# Nanobody design review: ribonuclease VapC

The target was the bacterial ribonuclease VapC.

Target sequence: MYLVDTDVISEARKGADGNAGVQSFFAQAARSQAQLYLSAITIGELRQGVERIRHRGDRMQAQRLERWLLRLTVAYADRILPLDEETAQVWGRLRVPNPENPLEKQIAATALIHELTVVTRNVDHLAPTGVRVVNPFT

Starting nanobody, numbered sequentially rather than by an antibody scheme: QVQLVESGGGLVQAGGSLRLSCAASGFTVRNYVMYWYRQAPGKEREWVAAIAAKSDRTEYADSVKGRFTISRDNAKNTVYLQMNSLKPEDTAVYYCYVLLGVEYWGQGTQVTVSA

Modelled complex:
């Protein structure tokens, strides 16, 4: 079972122009019927990306990304994991002694609580948390 | 690999019916939201219908509601679009679509509705 990080799902959106390893990861997950999850934090980061493009005035691209985000949210409707109180306690522990990268540590806390493997490009930032990590970009 | 292959398009008179098929491979259609989109000449691709993962719950664009029905045959790994009371405005290339993280589109099948 996997928790897909923001960088991976953003790369997947690029389709044929995207990373081949990311494409292979999703194809293999579909064939094996692997359970894929997203964090609510990832949804927030994706929404921030849409709003950044809208703020810059590229209304056509913002609308395309918004429609994509809606399709993603529908496709993952029962597999978007919240930052609840139990997860927030783990998140607090992960930020001592090193408080850096709080959003990545929210992802790690979510994965630890739910016993998920994080799928991300950034293995080194998550290694100290003890979460299992796979980098599909390689 | 993941593939979607549409079929069943053709020429039909207004008021007629067609049934489109989307044969899927490389994944199980039951486990994903499946969509139909269409693209008329000179227009952007627009959403037509969706069928939920693991249930028979369906949604439709207002322009087709009551005339079109999306369905799924899990044994054949195939999604259908039954199109009734067709209008010239329904003339378009119809695409099957799935989001598995990566977006997959079929090649499309042409539907032409003559007046």
């Amino acid at each position: 079972m996997y928790l897909v990080d923001t960088d991976v799902i953003s790369e997947a959106r690029k389709g044929a122009d995207g990373n081949a390893g990311v494409q292979s990861f999703f194809a293999q997950a579909a064939r094996s019927q692997a359970q894929l999850y997203l964090s609510a934090i990832t949804i927030g980061e994706l929404r921030q990306g849409v709003e950044r493009i809208r703020h810059r005035g590229d209304r056509m691209q913002a609308q395309r990304l918004e429609r994509w985000l809606l399709r993603l949210t529908v496709a993952y409707a029962d597999r978007i994991l919240p930052l609840d109180e139990e997860t927030a306690q783990v998140w607090g522990r992960l930020r001592v002694p090193n408080p850096e990268n709080p959003l990545e540590k929210q992802i790690a806390a979510t994965a630890l609580i739910h016993e998920l493997t994080v799928v991300t490009r950034n293995v080194d930032h998550l290694a100290p948390t003890g979460v299992r990590v796979v980098n599909p970009f390689t | 690999q993941v593939q979607l292959v549409e079929s069943g398009g053709g020429l039909v008179q207004a008021g007629g019916s067609l049934r489109l098929s989307c044969a899927a491979s490389g994944f199980t259609v039951r486990n994903y939201v499946m969509y139909w989109y269409r693209q008329a000449p000179g227009k952007e691709r627009e959403w037509v219908a969706a069928i939920a993962a693991k249930s028979d719950r369906t949604e439709y664009a207002d322009s087709v509601k009551g005339r079109f029905t999306i369905s799924r045959d899990n044994a054949k790994n195939t999604v259908y679009l039954q199109m009734n009371s067709l209008k010239p405005e329904d003339t378009a290339v119809y695409y099957c679509y799935v989001l598995l993280g990566v977006e997959y589109w079929g090649q499309g099948t042409q539907v032409t509705v003559s007046a």

All structures and outcomes here were computed, and none was tested experimentally.

## CDR1 and the flanks of CDR3

The first variant changed binder Tyr32 to Phe and Leu99 to Val. Tyr32 had grazed target Ala30, while Leu99 lay against target Arg71, Leu72 and Ala75. Computed binding went down relative to the start. No reliable pose emerged, so neither mutation could be singled out, though valine may have been too short for that patch.

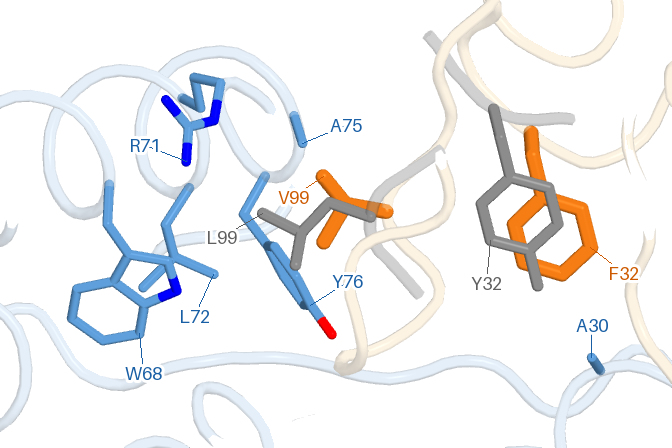
Leu99 to Val and Tyr32 to Phe near target Ala30, Arg71, Leu72 and Ala75, with old side chains gray, new ones orange and target residues blue. Throughout, dashed lines are the polar contacts of just the one model drawn; a bond that most other predictions lack is treated as absent in the text.

Next came binder Gly26 to Glu, Phe27 to Tyr and Glu103 to Met. Gly26 had skimmed target Ala27, Ala30 and Arg31, and Phe27 rested on Ala30. Glu103 touched target Trp68 and formed a salt bridge with Arg71. The predicted loss was large, and the binder could not be placed with confidence. Removing the salt bridge was one plausible cause.

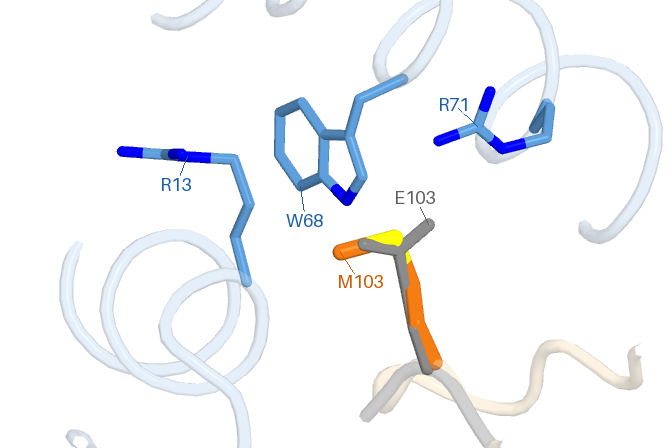
Glu103 to Met, laid onto the earlier pose, with target Arg13, Trp68 and Arg71.

Binder Tyr32 to Met, on its own, replaced the ring that grazed target Ala30. The ranking was about level, and the start remained the running best. Methionine only brushed target Arg79, apparently trading one marginal contact for another.

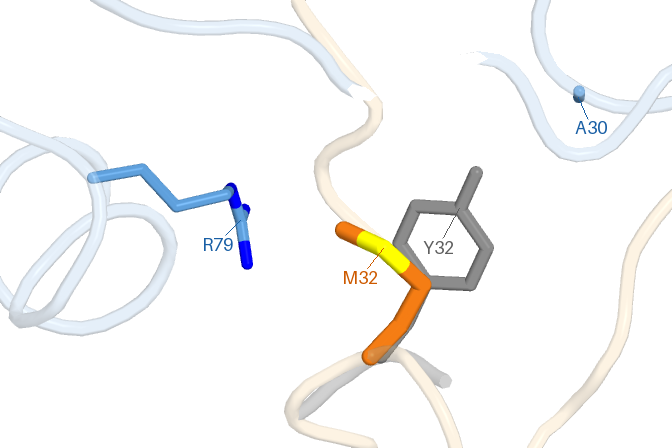
Tyr32 to Met with target Ala30 and Arg79.

## CDR3 between target Phe26 and Tyr76

Binder Leu100 to Glu was paired with Val102 to Ile. Leu100 had made glancing contact with target Phe26, Ala30 and Tyr76, and Val102 sat on target Ala12 and Phe26. The pair ranked better and became the running best. Glu100 settled against target Phe26, Ala30 and Leu36, hydrogen bonding to the Ala30 backbone and, through its own backbone, to Tyr76. Ile102 kept valine's contacts and added target Gln23. Either mutation could have seated the loop more snugly.

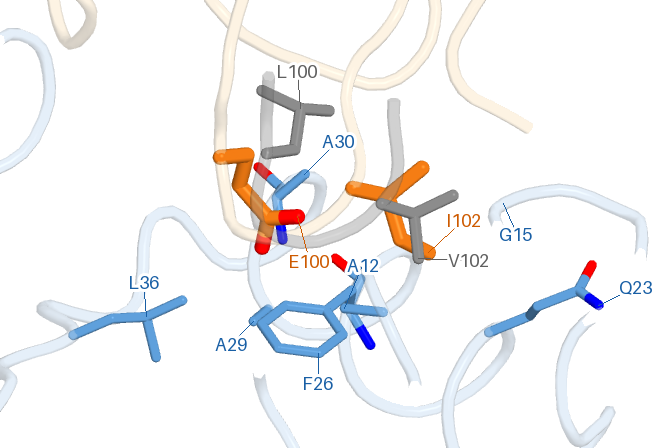
Leu100 to Glu and Val102 to Ile with target Ala12, Gln23, Phe26, Ala30 and Leu36.

On that background, binder Leu99 to Phe came with Ile102 to Thr. Leu99 had touched target Arg71, Leu72, Ala75 and Tyr76, and Ile102 target Ala12, Gln23 and Phe26. Computed binding fell sharply, with no dependable pose. The ring may have crowded the target helix, or threonine's hydroxyl may have suited the largely nonpolar patch poorly.

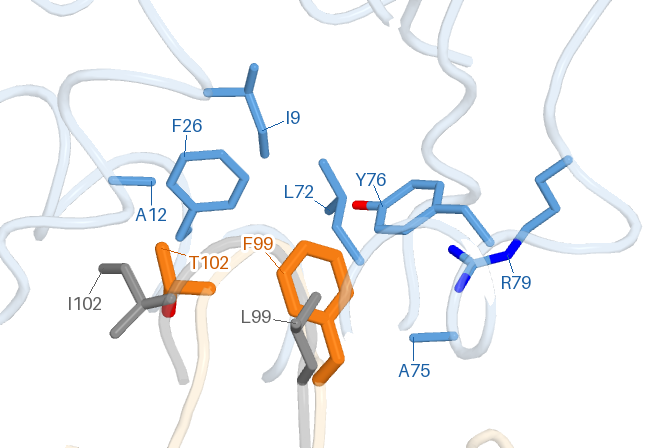
Leu99 to Phe and Ile102 to Thr, laid onto the earlier pose, with target Ala12, Phe26, Leu72 and Tyr76.

Another variant combined binder Tyr35 to Trp, Leu99 to Lys and Ile102 to Met. Tyr35 had leaned on target Val74, while the other two covered the patches around target Leu72 and Phe26. It ranked far worse, and its placement was uncertain. Burying lysine's charge could have been costly, but no mutation was isolated.

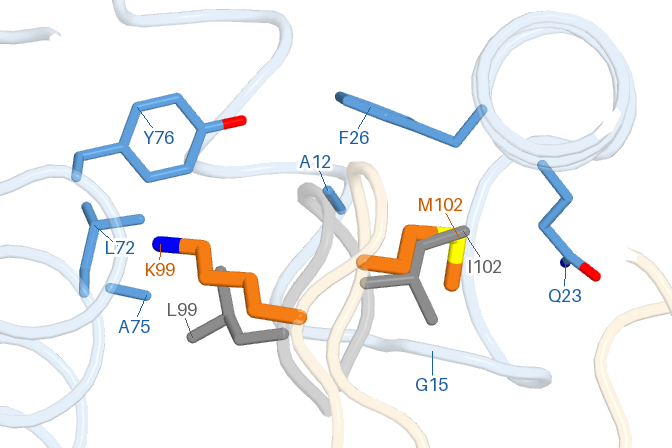
Leu99 to Lys and Ile102 to Met, laid onto the earlier pose, with target Ala12, Phe26, Leu72 and Tyr76.

Binder Leu99 to Trp changed only the residue lying on target Arg71, Leu72, Ala75 and Tyr76. A large predicted loss followed. There were no trustworthy contacts to inspect, but this single mutation suggested that the site had little room for a bulky aromatic group.

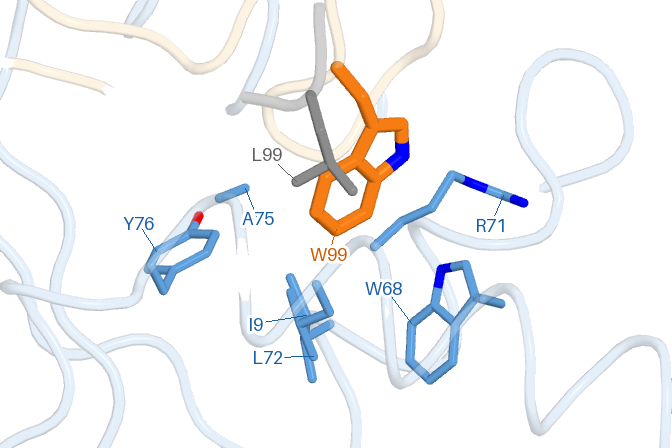
Leu99 to Trp with target Trp68, Arg71, Leu72, Ala75 and Tyr76.

Binder Glu100 to Ala was then joined by Gly101 to Trp. Glu100 had contacted target Phe26, Ala30, Leu36 and Tyr76, whereas Gly101 scarcely reached target Ile9, Ala12, Phe26 and Tyr76. Computed binding went down. Trp101 spread over target Ile9, Phe26, Leu36, Leu38, Leu72 and Tyr76, but Ala100 only brushed Tyr76. Binder Phe27 also left target Ala30, and binder Leu99 left target Ala75. The ring may have gained its contacts by displacing its neighbors, or the glutamate may have been missed.

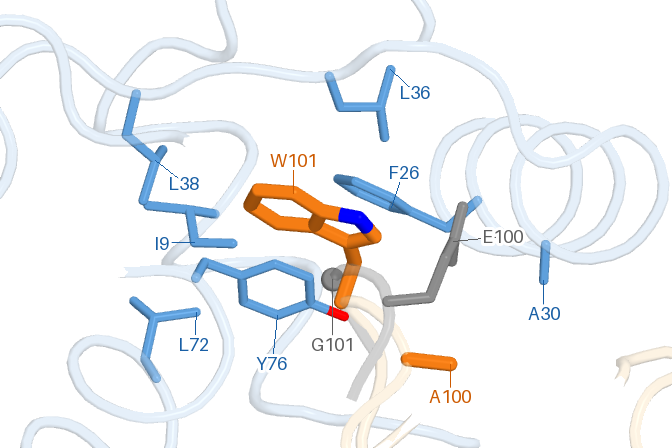
Glu100 to Ala and Gly101 to Trp with target Ile9, Phe26, Leu36, Leu38 and Tyr76.

## The two ends of CDR1

Binder Tyr35 to Met exchanged the ring resting on target Val74 for a flexible chain. This brought a large predicted gain and a new running best. Met35 reached both target Val74 and Ala75. Binder Val33 now met target Ala75, binder Tyr37 met target Arg71, and binder Arg57 formed a salt bridge with target Asp78. Binder Phe27 and Leu99 lost their respective contacts with target Ala30 and Arg71. The slimmer side chain probably let this face of the nanobody sit closer to the helix.

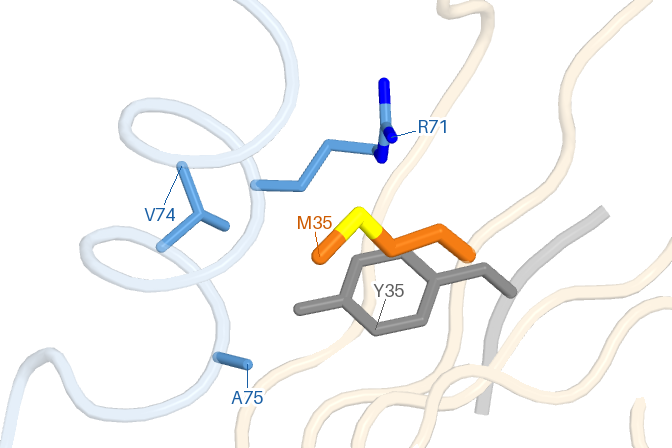
Tyr35 to Met with target Arg71, Val74 and Ala75.

Binder Gly26 to Phe added a ring where glycine had skimmed target Ala30 and Arg31. Computed binding was essentially unchanged, and glycine stayed. The ring touched those residues just as lightly, suggesting that it had little to grip, although binder Leu99 regained target Arg71.

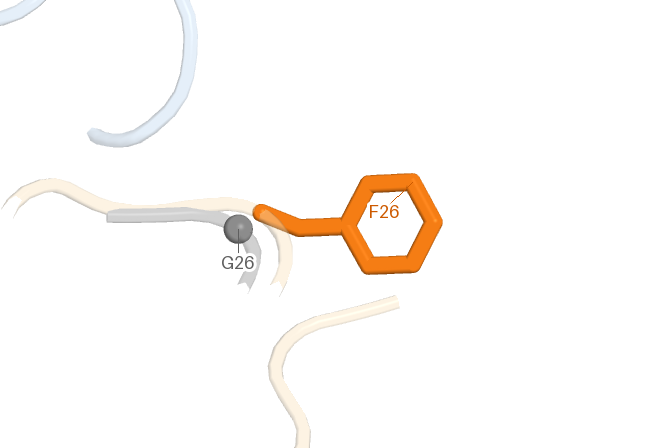
Gly26 to Phe on the binder, with no target residue near enough to be drawn.

## CDR3 and its neighbors along the target helices

Binder Met34 to Thr, Leu99 to Ile and Glu100 to Val arrived together. Met34 had no steady target contact, Leu99 lay on target Leu72, Ala75 and Tyr76, and Glu100 touched target Phe26 and Ala30 while its backbone bonded to Tyr76. The variant ranked better, and all three were carried forward. Thr34 likewise made no steady contact, Ile99 kept only Leu72, and Val100 only Ala30. Binder Tyr32, however, gained hydrogen bonds to the backbone of target Ala29 and Ala34. The shrinking CDR3 contacts did not explain the gain, which may have reflected a better seated CDR1.

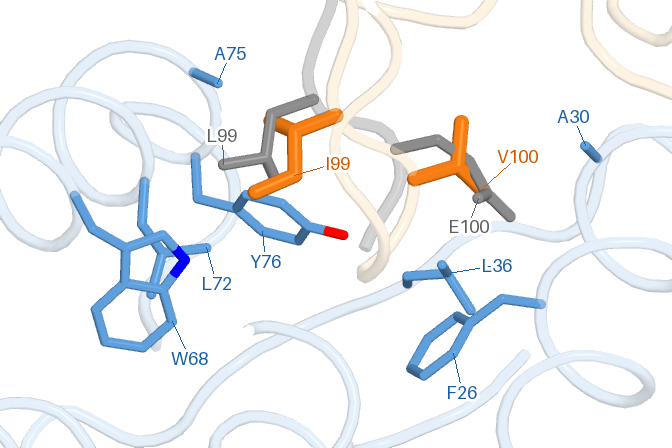
Leu99 to Ile and Glu100 to Val with target Phe26, Ala30, Leu72 and Tyr76.

Binder Ile102 to Met and Glu103 to Ile followed. Ile102 had covered target Ala12, Gln23 and Phe26, and Glu103 still lay on target Trp68 and paired with Arg71. Computed binding dropped steeply, leaving no credible pose. As with the earlier Glu103 replacement, the missing salt bridge was a likely contributor, though again it was not isolated.

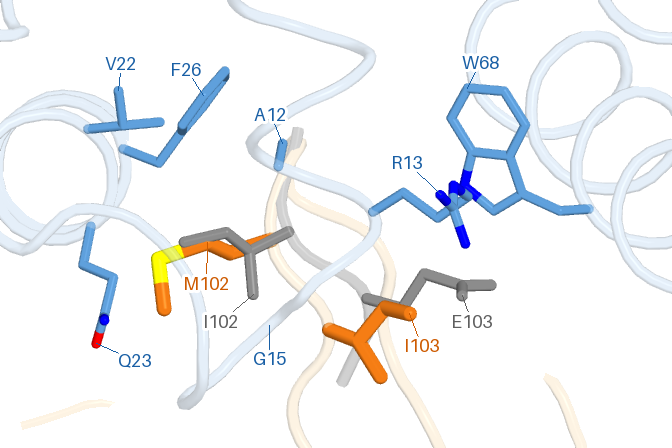
Ile102 to Met and Glu103 to Ile with target Ala12, Gln23, Phe26 and Trp68.

Binder Ile102 to Thr, now alone, altered the side chain covering target Ala12, Gln23 and Phe26. It ranked worse than the running best. Threonine held Ala12 and Phe26 but lost Gln23, while the backbone of binder Asn31 gained a hydrogen bond to target Arg79. A smaller, more polar residue probably covered the patch less well.

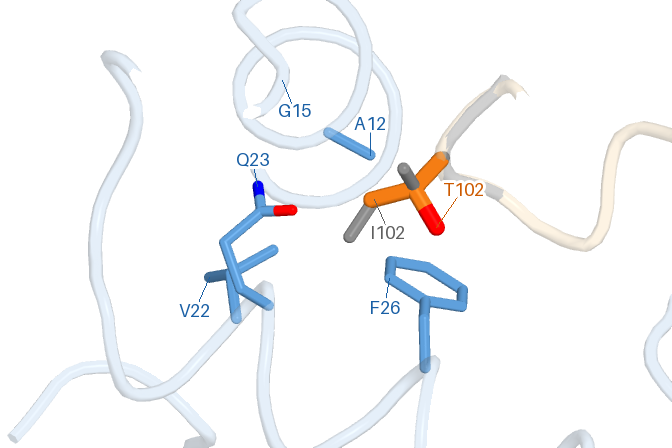
Ile102 to Thr with target Ala12, Gln23 and Phe26.

Binder Thr28 to Ile was combined with Val100 to Leu and Ile102 to Val. Thr28 had touched and hydrogen bonded to target Gln33, Val100 rested on target Ala30, and Ile102 on target Ala12, Gln23 and Phe26. The result was a predicted loss. All three kept their packing partners, and the Leu100 backbone bonded to target Tyr76, but Ile28 had no hydroxyl to offer Gln33. That lost bond was a possible cause, as was the smaller side chain at 102.

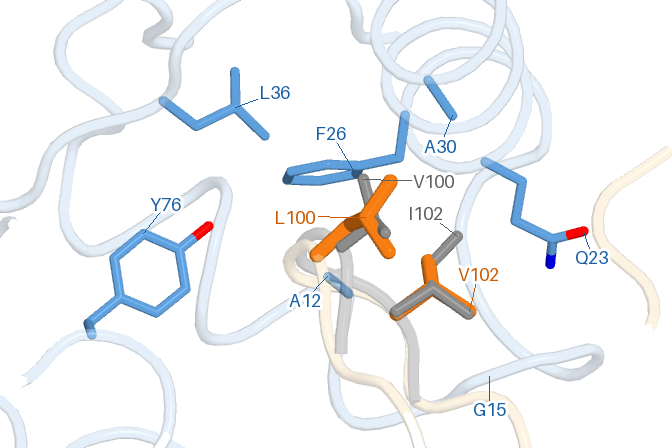
Val100 to Leu and Ile102 to Val with target Ala12, Gln23, Phe26, Ala30 and Tyr76.

Binder Tyr97 to Ser and Ile99 to Asn replaced residues lying on target Arg71 and Leu72, respectively. This variant ranked far worse. Ser97 made no steady contact, and Asn99 shifted to target Ala75. Binder Glu103 gained packing against target Arg71 but left Trp68, and CDR1 lost contacts at target Gln33 and Ala29. Small polar residues seemed unable to hold the loop in place.

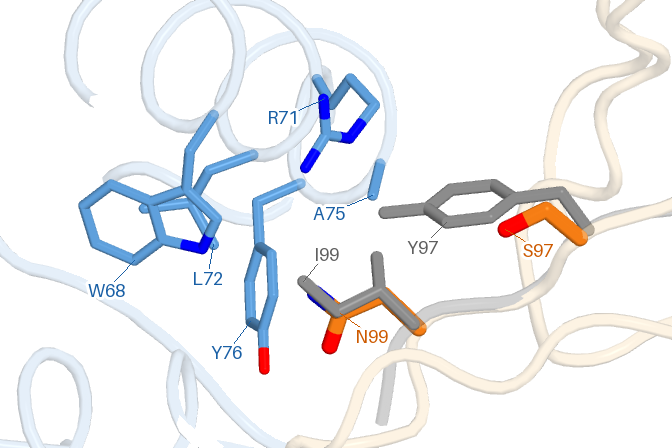
Tyr97 to Ser and Ile99 to Asn with target Trp68, Arg71, Leu72 and Ala75.

Binder Ala53 to Asp, in CDR2, accompanied Tyr97 to Gln and Ile102 to Tyr. Ala53 had grazed target Arg79, Tyr97 lay on target Arg71, and Ile102 on target Ala12, Gln23 and Phe26. Computed binding went down. Asp53 formed a salt bridge with Arg79 but sat near the like charge of target Asp78, and Gln97 hardly reached Arg71. Tyr102 added target Gly15 and Val22, and binder Ile99 added target Arg71, Ala75 and Tyr76. Repulsion or the loss of the ring at 97 may have outweighed these additions.

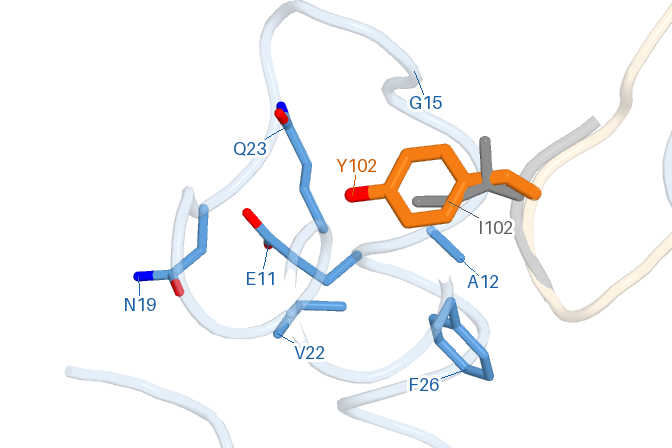
Ile102 to Tyr with target Ala12, Gly15, Val22, Gln23 and Phe26.

## The whole interface

The best design carried Met34 to Thr, Tyr35 to Met, Leu99 to Ile, Leu100 to Val and Val102 to Ile. It ranked far better than the start, with a confidently predicted interface.

Final sequence: QVQLVESGGGLVQAGGSLRLSCAASGFTVRNYVTMWYRQAPGKEREWVAAIAAKSDRTEYADSVKGRFTISRDNAKNTVYLQMNSLKPEDTAVYYCYVIVGIEYWGQGTQVTVSA

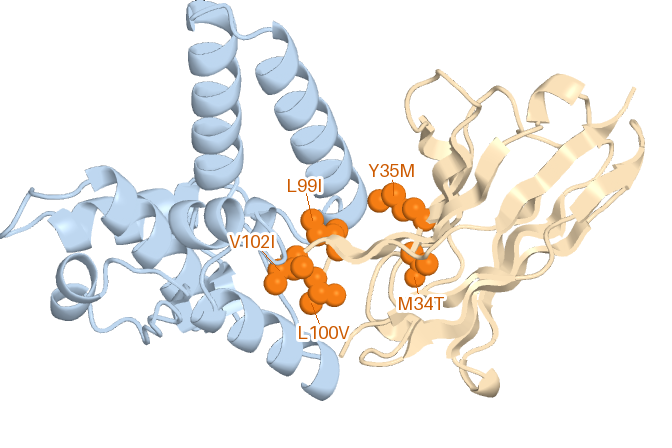
The final complex, with the target pale blue, the binder pale orange and side chains that differ from the start as orange spheres.

The predictions favored moderately sized nonpolar side chains against the target helices. The clearest case was methionine at binder position 35, over target Val74 and Ala75. Isoleucine or leucine suited 99, beside target Leu72, and isoleucine suited 102, over target Ala12, Gln23 and Phe26. Position 100 accepted valine or glutamate.

Around this core, the favored design paired binder Tyr97 and Glu103 with target Arg71, binder Thr28 and Asn31 with target Gln33, and binder Tyr32 with the target backbone. Binder Glu44 and Arg57 formed salt bridges with target Arg67 and Asp78, respectively. None of these interactions was probed in isolation.

The predictions disfavored tryptophan at 99 and threonine at 102. Combined mutations argued less directly against polar or charged residues at 99, bulk at 101, and giving up the ring at 97 or the negative charge at 103.